# Tuning a minibinder against a WbuC-family cupin

The target is a cupin fold metalloprotein of the WbuC family, from Desulfovibrionaceae.

Target sequence: MTARRINPYATISDHERWTSVDPALMAAKTAAAAANPRRREIHVLHAGDDDPLQRMLNAMQPGTYIRPHRHLHPAKSETFIVLTGRAGFVLWEGDTPDLDSAGYVLLNRDHGSYVVDIRPGVWHGIVCLAPDTVLFEVKNGPYAPHSDKDFAPWAPEPDTPEAVAYVEELEQRFL

Starting binder: MKKVSEEFLDSMYNLYKTNREEFMEILKERLLELSDEIYKSFKSIDFDDLSKEEFKYIIRWAFEN

The predicted pose of the binder on its target:
Amino acid sequence: MTARRINPYATISDHERWTSVDPALMAAKTAAAAANPRRREIHVLHAGDDDPLQRMLNAMQPGTYIRPHRHLHPAKSETFIVLTGRAGFVLWEGDTPDLDSAGYVLLNRDHGSYVVDIRPGVWHGIVCLAPDTVLFEVKNGPYAPHSDKDFAPWAPEPDTPEAVAYVEELEQRFL
Amino acid sequence: MKKVSEEFLDSMYNLYKTNREEFMEILKERLLELSDEIYKSFKSIDFDDLSKEEFKYIIRWAFEN
């Protein structure tokens, strides 16, 4: 229940033995995502970077740019569960930037599409499709800050017109 | 620290772009004044994945807190 801010884009649960996610935490996270320029914020449930199982909330608002990436160093399995709102997942078949051959999974709480599971090394992108979207994310740890993500070489740099256009194109794929 | 200027934030952004090592040392010193936990959390932030506005937001927080 209690949460502690650990940086401008992240909070962590303050618990010794167990904690829960409740409506107040959910509302606080979606509000924080709306108020920051990144348009997203995480809430960490795992004990720290050395925890063998990473568990977090990803709160996001439309317009956030989640740069396409993969986890390979170390390899990580990832599961995302939509708790509220809608999110689109773009899953590339290989190292090709081609969007026509990519897989598309819409997580939509209201339509019963709750979960996507992603094998290690799959290039993936995420687009926020509704206000106040929260995903629960599970992946193996530990966290390696130096090597956790490989950004896709075709992914636009943040703070560019290309990144804005790219997010809009991904959004269109889920209409 | 109370309020930081836009000029300070721009200078920190320029320092990051031109001398990352010095920037990281300045930031580390400030974050450790706040707490070990906050310092550790910043290690998970990929500064290359931030827009200039997002970068300045996090630096403002660190130096105004």
């Amino acid at each position: 229940m209690t949460a502690r801010r650990i940086n401008p884009y992240a909070t962590i649960s303050d618990h010794e033995r167990w904690t829960s996610v409740d409506p107040a935490l959910m509302a606080a996270k979606t509000a924080a995502a709306a108020a920051n320029p990144r348009r997203r914020e995480i809430h960490v449930l795992h004990a720290g970077d050395d925890d063998p199982l990473q568990r977090m909330l990803n709160a996001m608002q439309p317009g956030t740019y989640i740069r396409p990436h993969r986890h390979l160093h170390p390899a990580k399995s990832e599961t995302f569960i939509v708790l509220t709102g809608r999110a689109g997942f773009v899953l590339w078949e290989g190292d090709t930037p081609d969007l026509d051959s990519a897989g598309y999974v819409l997580l939509n709480r209201d339509h019963g599409s709750y979960v996507v599971d992603i094998r290690p090394g799959v290039w993936h992108g995420i687009v926020c499709l509704a206000p106040d979207t929260v995903l629960f994310e599970v992946k193996n740890g530990p966290y390696a800050p130096h090597s956790d993500k490989d950004f896709a070489p075709w992914a636009p740099e943040p703070d560019t017109p290309e990144a804005v256009a790219y997010v809009e194109e991904l959004e269109q794929r889920f209409l | 620290m109370k309020k930081v200027s836009e000029e300070f934030l721009d200078s920190m952004y320029n320092l990051y772009k031109t001398n990352r090592e010095e920037f990281m040392e300045i930031l580390k010193e400030r974050l450790l004044e706040l707490s070990d936990e906050i310092y550790k959390s910043f290690k998970s932030i990929d500064f290359d994945d931030l827009s200039k506005e997002e970068f300045k937001y996090i630096i403002r927080w660190a130096f105004e807190n």

All structures and effects on binding described here are computed, not measured.

## 1. Binder positions 37, 38 and 44

Changing glutamate 37 to tyrosine, isoleucine 38 to tyrosine and serine 44 to tryptophan, all in helix 3, is predicted to be deleterious. Tyr37 still touches target Arg4 but loses the salt bridge, and Tyr38 only grazes target Ile6. Trp44 reaches the target's Val44 and Asp49 but gives up a backbone hydrogen bond to its Tyr143. This face of the helix may not accommodate so much added bulk.

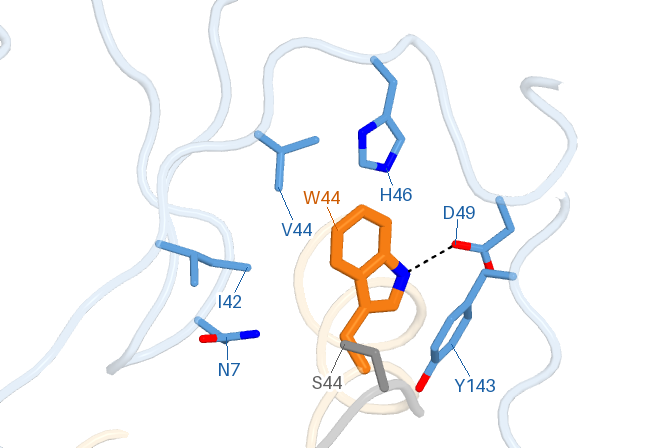
Serine 44 to tryptophan, with the old side chain in gray, the new in orange, and target residues including Val44, Asp49 and Tyr143 in blue. Only one of the repeated predictions is pictured each time, with dashes for its possible hydrogen bonds; the description keeps to bonds found in a majority of the models.

## 2. Binder position 42

Phenylalanine 42 to tyrosine is predicted to be neutral. Either ring lies against target Asn7 and Pro8, and the added hydroxyl finds no partner on the target. The starting design remains the current lead.

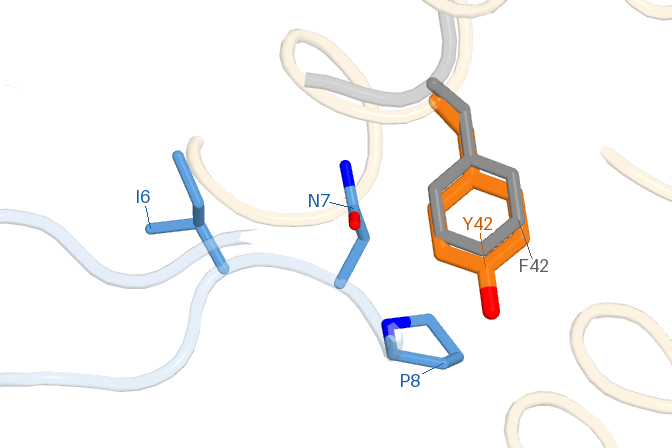
Phenylalanine 42 to tyrosine, beside target Ile6, Asn7 and Pro8.

## 3. Binder position 41

With serine 41 to histidine, computed binding goes down. The serine, in helix 3, hydrogen-bonds to target Asn7 and the backbone of Ile6. Histidine still touches Ile6 but makes neither bond, and binder Glu37 loses contact with Ile6. A small hydroxyl probably fits against this target strand where a ring cannot.

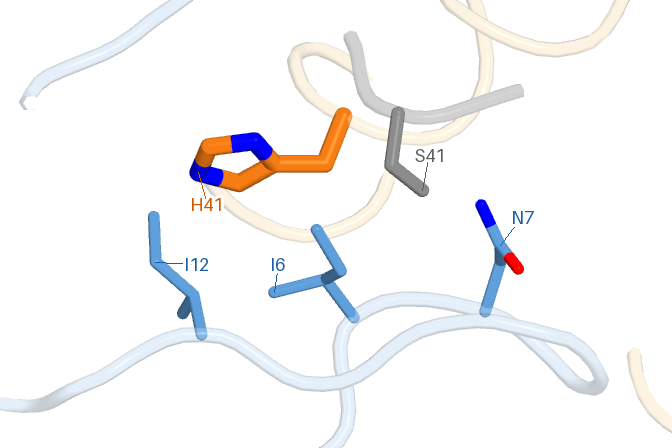
Serine 41 to histidine, near target Ile6, Asn7 and Ile12.

## 4. Binder position 58

Changing isoleucine 58 to leucine, in helix 4, improves the modelled interface. Both side chains rest on target Pro8 and Tyr9, so the contacts alone do not explain the gain. Leucine branches farther from the backbone and generally suits helices better, which may help. This variant becomes the current lead.

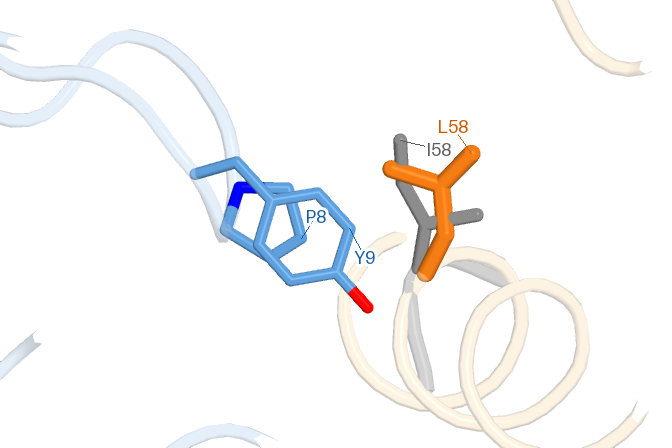
Isoleucine 58 to leucine, against target Pro8 and Tyr9.

## 5. Binder positions 41, 50 and 53

The variant with serine 41 to histidine, leucine 50 to tyrosine and glutamate 53 to glycine is predicted to bind more weakly than the current lead. Tyr50, in the loop between helices 3 and 4, adds contact with target Tyr9. Gly53 trades contact with target Pro37 for a backbone hydrogen bond to Asp159. His41 again lacks the serine's hydrogen bonds and is a likely contributor, given variant 3.

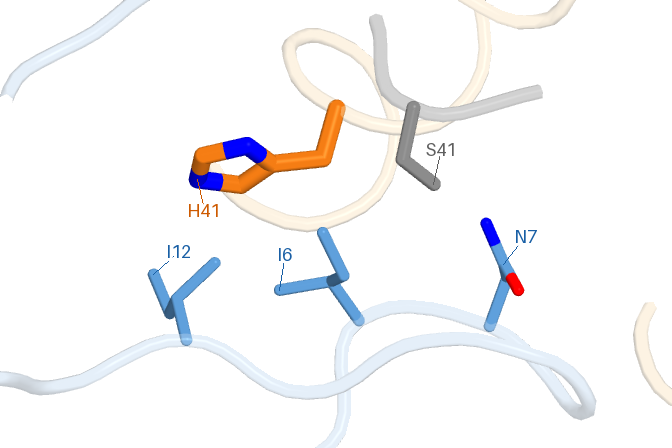
Serine 41 to histidine, with target Ile6, Asn7 and Ile12.

## 6. Binder positions 42, 49 and 52

Predicted affinity decreases sharply with phenylalanine 42 to tyrosine, aspartate 49 to lysine and lysine 52 to glutamine. The binder's loop residue Asp49 forms salt bridges with target Arg38 and Arg67. Lysine loses these and bonds to the backbone of target Lys149 instead, while Gln52 drops the backbone hydrogen bond to target Asp159. Since Tyr42 was neutral earlier, the charge reversal beside the arginines is the main suspect, though it is not isolated.

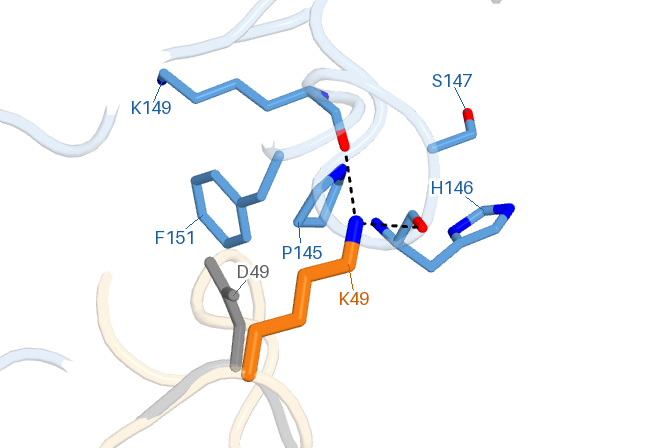
Aspartate 49 to lysine, with the old binder laid onto the new pose, near target Lys149 and Phe151.

## 7. Binder positions 49, 51 and 54

Combining aspartate 49 to asparagine, serine 51 to aspartate and glutamate 54 to aspartate makes the modelled interface deteriorate severely. The binder cannot be placed reliably, so no new contacts can be read. Plausibly, uncharged Asn49 gives up the pairing with target Arg38 and Arg67, while Asp51 repels target Asp159, which the serine touches.

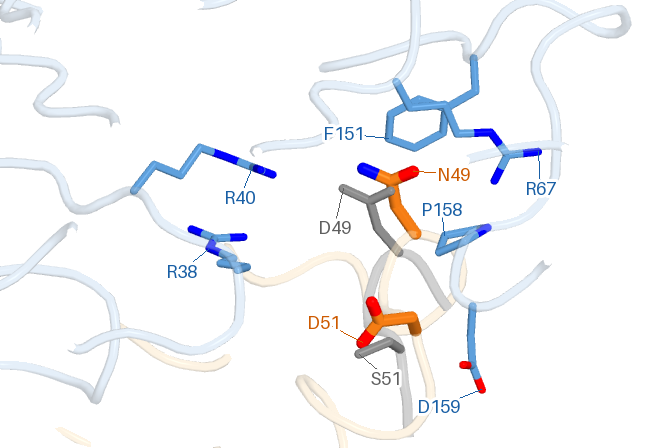
Aspartate 49 to asparagine and serine 51 to aspartate, with target residues including Arg38, Arg67 and Asp159.

## 8. Binder positions 53, 54 and 58

Computed binding goes down with glutamate 53 to aspartate, glutamate 54 to aspartate and leucine 58 to alanine. All three shorten side chains in helix 4. Asp53 hardly reaches target Pro37, and Asp54 loses it, despite a new hydrogen bond to the backbone of target Arg38. Ala58 still meets target Pro8 and Tyr9, but offers less nonpolar surface. Thinner coverage of these target loops may explain the decline.

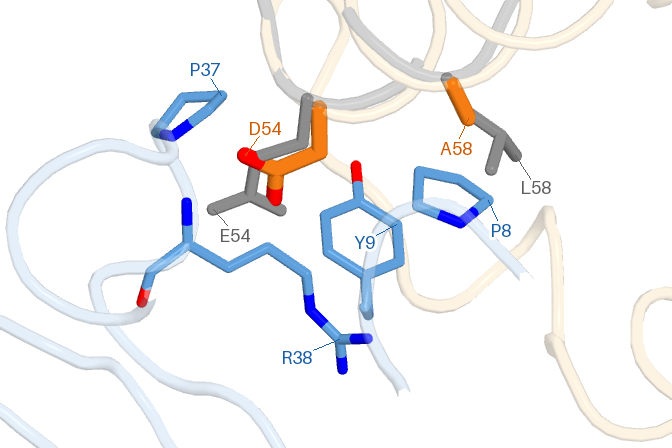
Glutamate 54 to aspartate and leucine 58 to alanine, facing target Pro8, Tyr9, Pro37 and Arg38.

## 9. Binder position 50

On its own, leucine 50 to tyrosine leaves predicted affinity about the same. The ring keeps contact with target Arg38 and adds Tyr9, and Arg38 gains bonds to binder Glu54 and the backbone of binder Asp49. Meanwhile, binder Ile45 loses target Asn7 and binder Lys52 loses its bond to Asp159. Gains and losses may cancel, and the current lead stays.

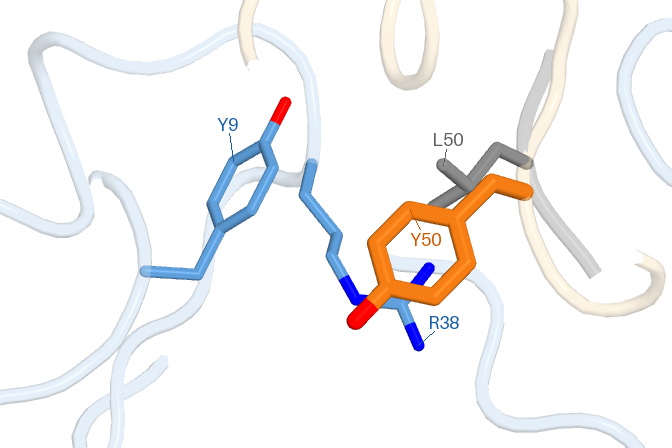
Leucine 50 to tyrosine, beside target Tyr9 and Arg38.

## 10. Binder positions 38, 48 and 58

Together, isoleucine 38 to leucine, aspartate 48 to glutamate and leucine 58 to isoleucine are predicted to be deleterious. Leu38 keeps contact with target Ile6, but Glu48 lacks the aspartate's backbone hydrogen bond to target Arg67. Ile58 retains the same partners while undoing the change from variant 4, which probably accounts for some of the loss.

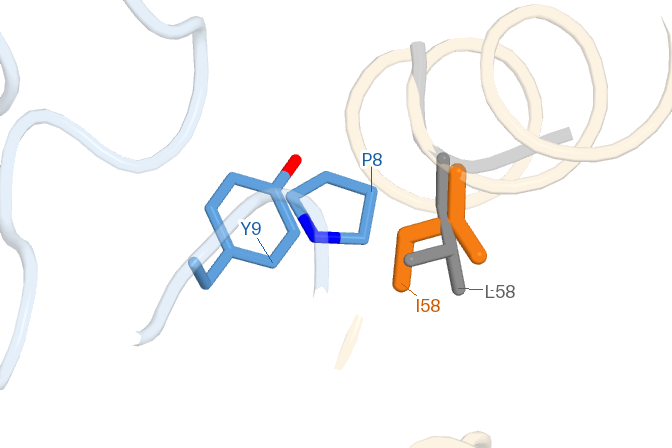
Leucine 58 to isoleucine, next to target Pro8 and Tyr9.

## 11. Binder positions 41, 51 and 57

With serine 41 to histidine, serine 51 to glycine and tyrosine 57 to glutamate, the binder is predicted to bind far more weakly. Tyr57, in helix 4, spans target Pro8, Tyr9, Asn36 and Pro37, whereas glutamate only skims Pro8 and Tyr9. Gly51 scarcely meets target Asp159. Helix 3 appears to shift, with His41 reaching the target's Ile12, Val44 and Gly48, and binder Phe42 leaving Asn7 and Pro8. Losing both the broad ring and the serine 41 hydrogen bonds may unseat the binder.

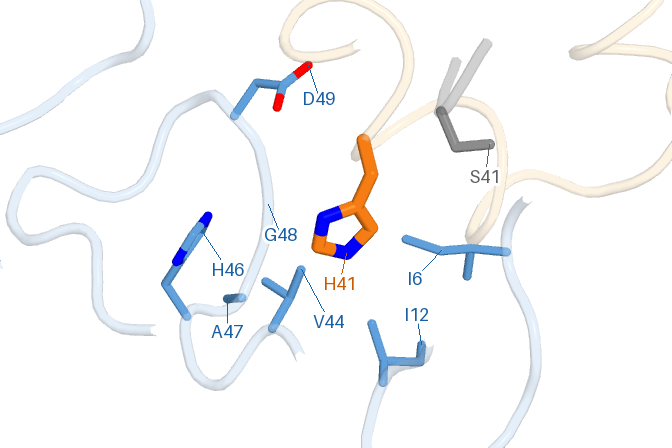
Serine 41 to histidine, among target residues including Ile6, Ile12, Val44 and Gly48.

## 12. Binder positions 42, 49 and 51

Computed binding goes down steeply with phenylalanine 42 to tryptophan, aspartate 49 to glutamate and serine 51 to methionine. No dependable bound arrangement emerges, so the cause is uncertain. Each new side chain is larger, raising the possibility of crowding at target Pro8, Arg38 or Asp159. Keeping a negative charge at binder position 49 is not enough in this combination.

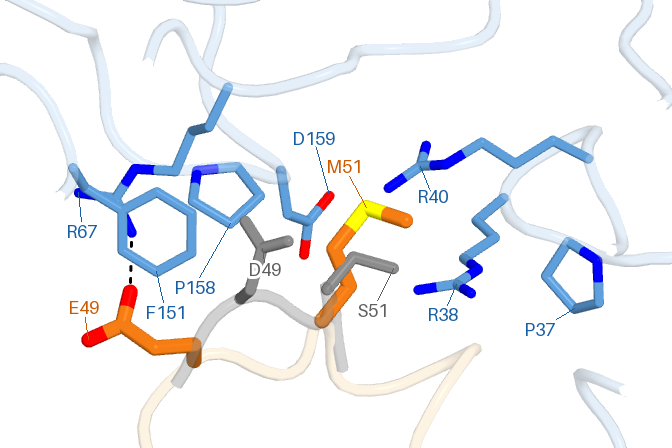
Aspartate 49 to glutamate and serine 51 to methionine, with target residues including Arg38, Arg67, Phe151 and Asp159.

## 13. Binder position 41

Serine 41 to histidine, now made alone on the Leu58 design, causes a large decrease in predicted affinity. The hydrogen bonds to target Ile6 and Asn7 disappear, and binder Glu37 and Ile38 both lose contact with Ile6. This suggests that the ring pushes helix 3 away from the strand.

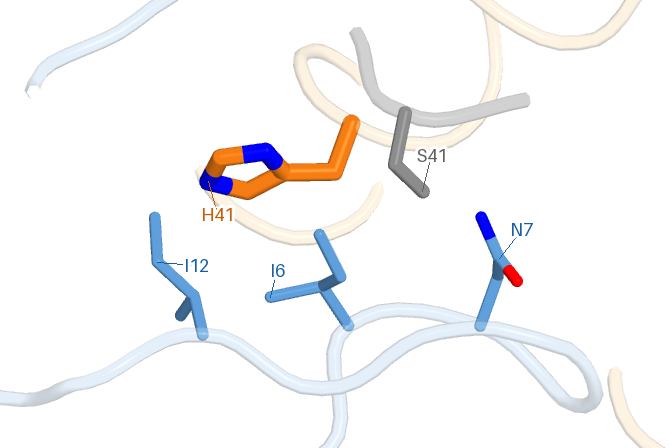
Serine 41 to histidine, alongside target Ile6, Asn7 and Ile12.

## 14. Binder positions 52, 54 and 61

The modelled interface deteriorates with lysine 52 to glutamate, glutamate 54 to alanine and tryptophan 61 to phenylalanine. Glu52 keeps the backbone bond to target Asp159 but brings a like charge close to it. Ala54 keeps the backbone bond to target Tyr9 but loses Pro37, and binder Asp49 loses its salt bridge to Arg38. Phe61 meets target Arg5, Asn7 and Pro8 as tryptophan does, with a smaller ring. Repulsion and reduced coverage could both contribute.

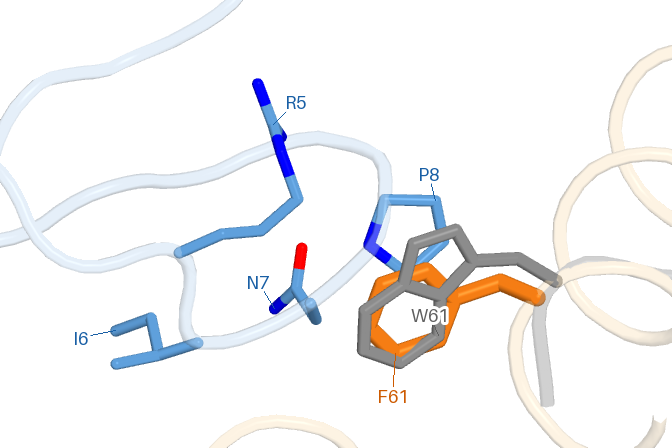
Tryptophan 61 to phenylalanine, against target Arg5, Ile6, Asn7 and Pro8.

## 15. Binder position 54

Glutamate 54 to histidine is predicted to be strongly deleterious. Histidine still touches target Pro37 and Arg38, but the backbone hydrogen bond to Tyr9 is gone. Binder Asp49 and Leu50 also lose their salt bridge and contact, respectively, with Arg38. Replacing a flexible acid with a ring beside this arginine seems to disturb the whole neighbourhood.

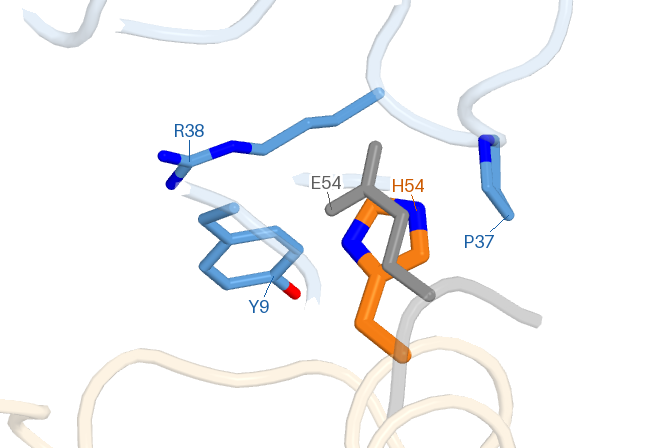
Glutamate 54 to histidine, near target Tyr9, Pro37 and Arg38.

## 16. Binder positions 37, 43 and 50

Predicted affinity increases with glutamate 37 to isoleucine, lysine 43 to methionine and leucine 50 to tyrosine. Ile37 gives up the salt bridge with target Arg4 but lies against Arg4, Ile6 and Ile12. Met43, like the lysine, only brushes target Pro145. Tyr50 again adds target Tyr9, and binder Glu54 gains a salt bridge to Arg38, although binder Asp49 loses its own to Arg67. Because Tyr50 was neutral alone, the nonpolar fit of Ile37 is a plausible source of the gain, but no variant isolates it. All three changes are kept.

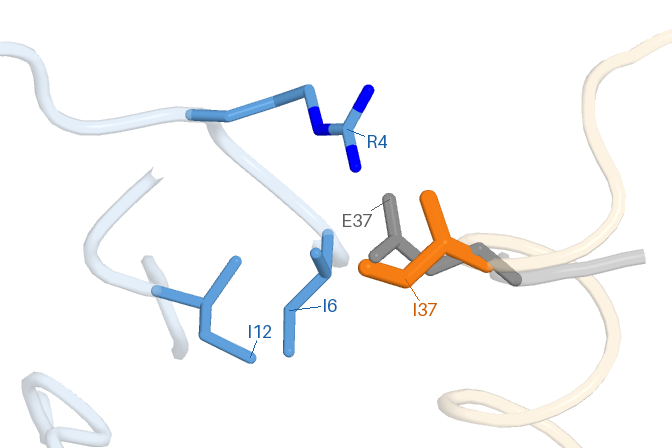
Glutamate 37 to isoleucine, against target Arg4, Ile6 and Ile12.

## The final design and what the target favors

Variant 16 is the best design overall. It carries Ile37, Met43, Tyr50 and Leu58, and is predicted to bind far more tightly than the start, with a confidently modelled interface.

Final binder: MKKVSEEFLDSMYNLYKTNREEFMEILKERLLELSDIIYKSFMSIDFDDYSKEEFKYLIRWAFEN

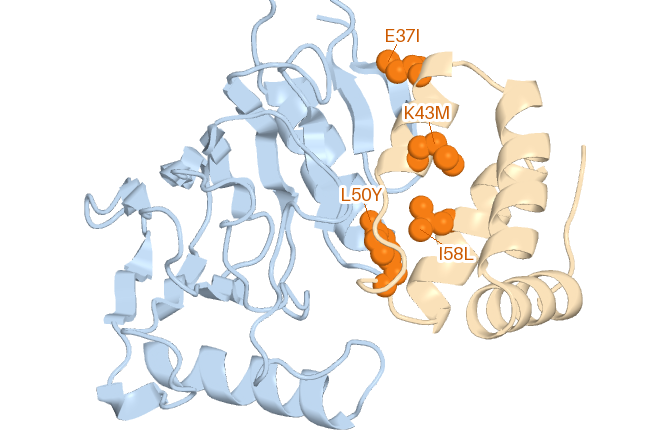
The final complex, with the target in pale blue, the binder in pale orange and side chains that differ from the start as orange spheres.

Along the target strand from Arg4 to Asn7, the predictions favor compact side chains on binder helix 3. Ser41 has the clearest support, supplying hydrogen bonds to Ile6 and Asn7. Ile37 and Ile38 cover Ile6, and Ser44 sits against target Tyr143.

Around target Pro8 and Tyr9, the favored surface is aromatic or aliphatic: phenylalanine or tyrosine at binder position 42, leucine over isoleucine at 58, and leucine or tyrosine at 50. Tyr57 and Trp61 make broad contacts, though neither was changed alone.

Near target Arg38, the predictions favor acids, specifically binder Asp49 and Glu54, with Glu53 reaching neighbouring Pro37.

The clearest things to avoid are histidine at binder position 41 or 54. On evidence from combined changes only, the predictions also disfavor replacing binder Asp49, putting acids at 51 or 52 beside target Asp159, loading helix 3 with large rings, and shortening the helix 4 side chains that face the target.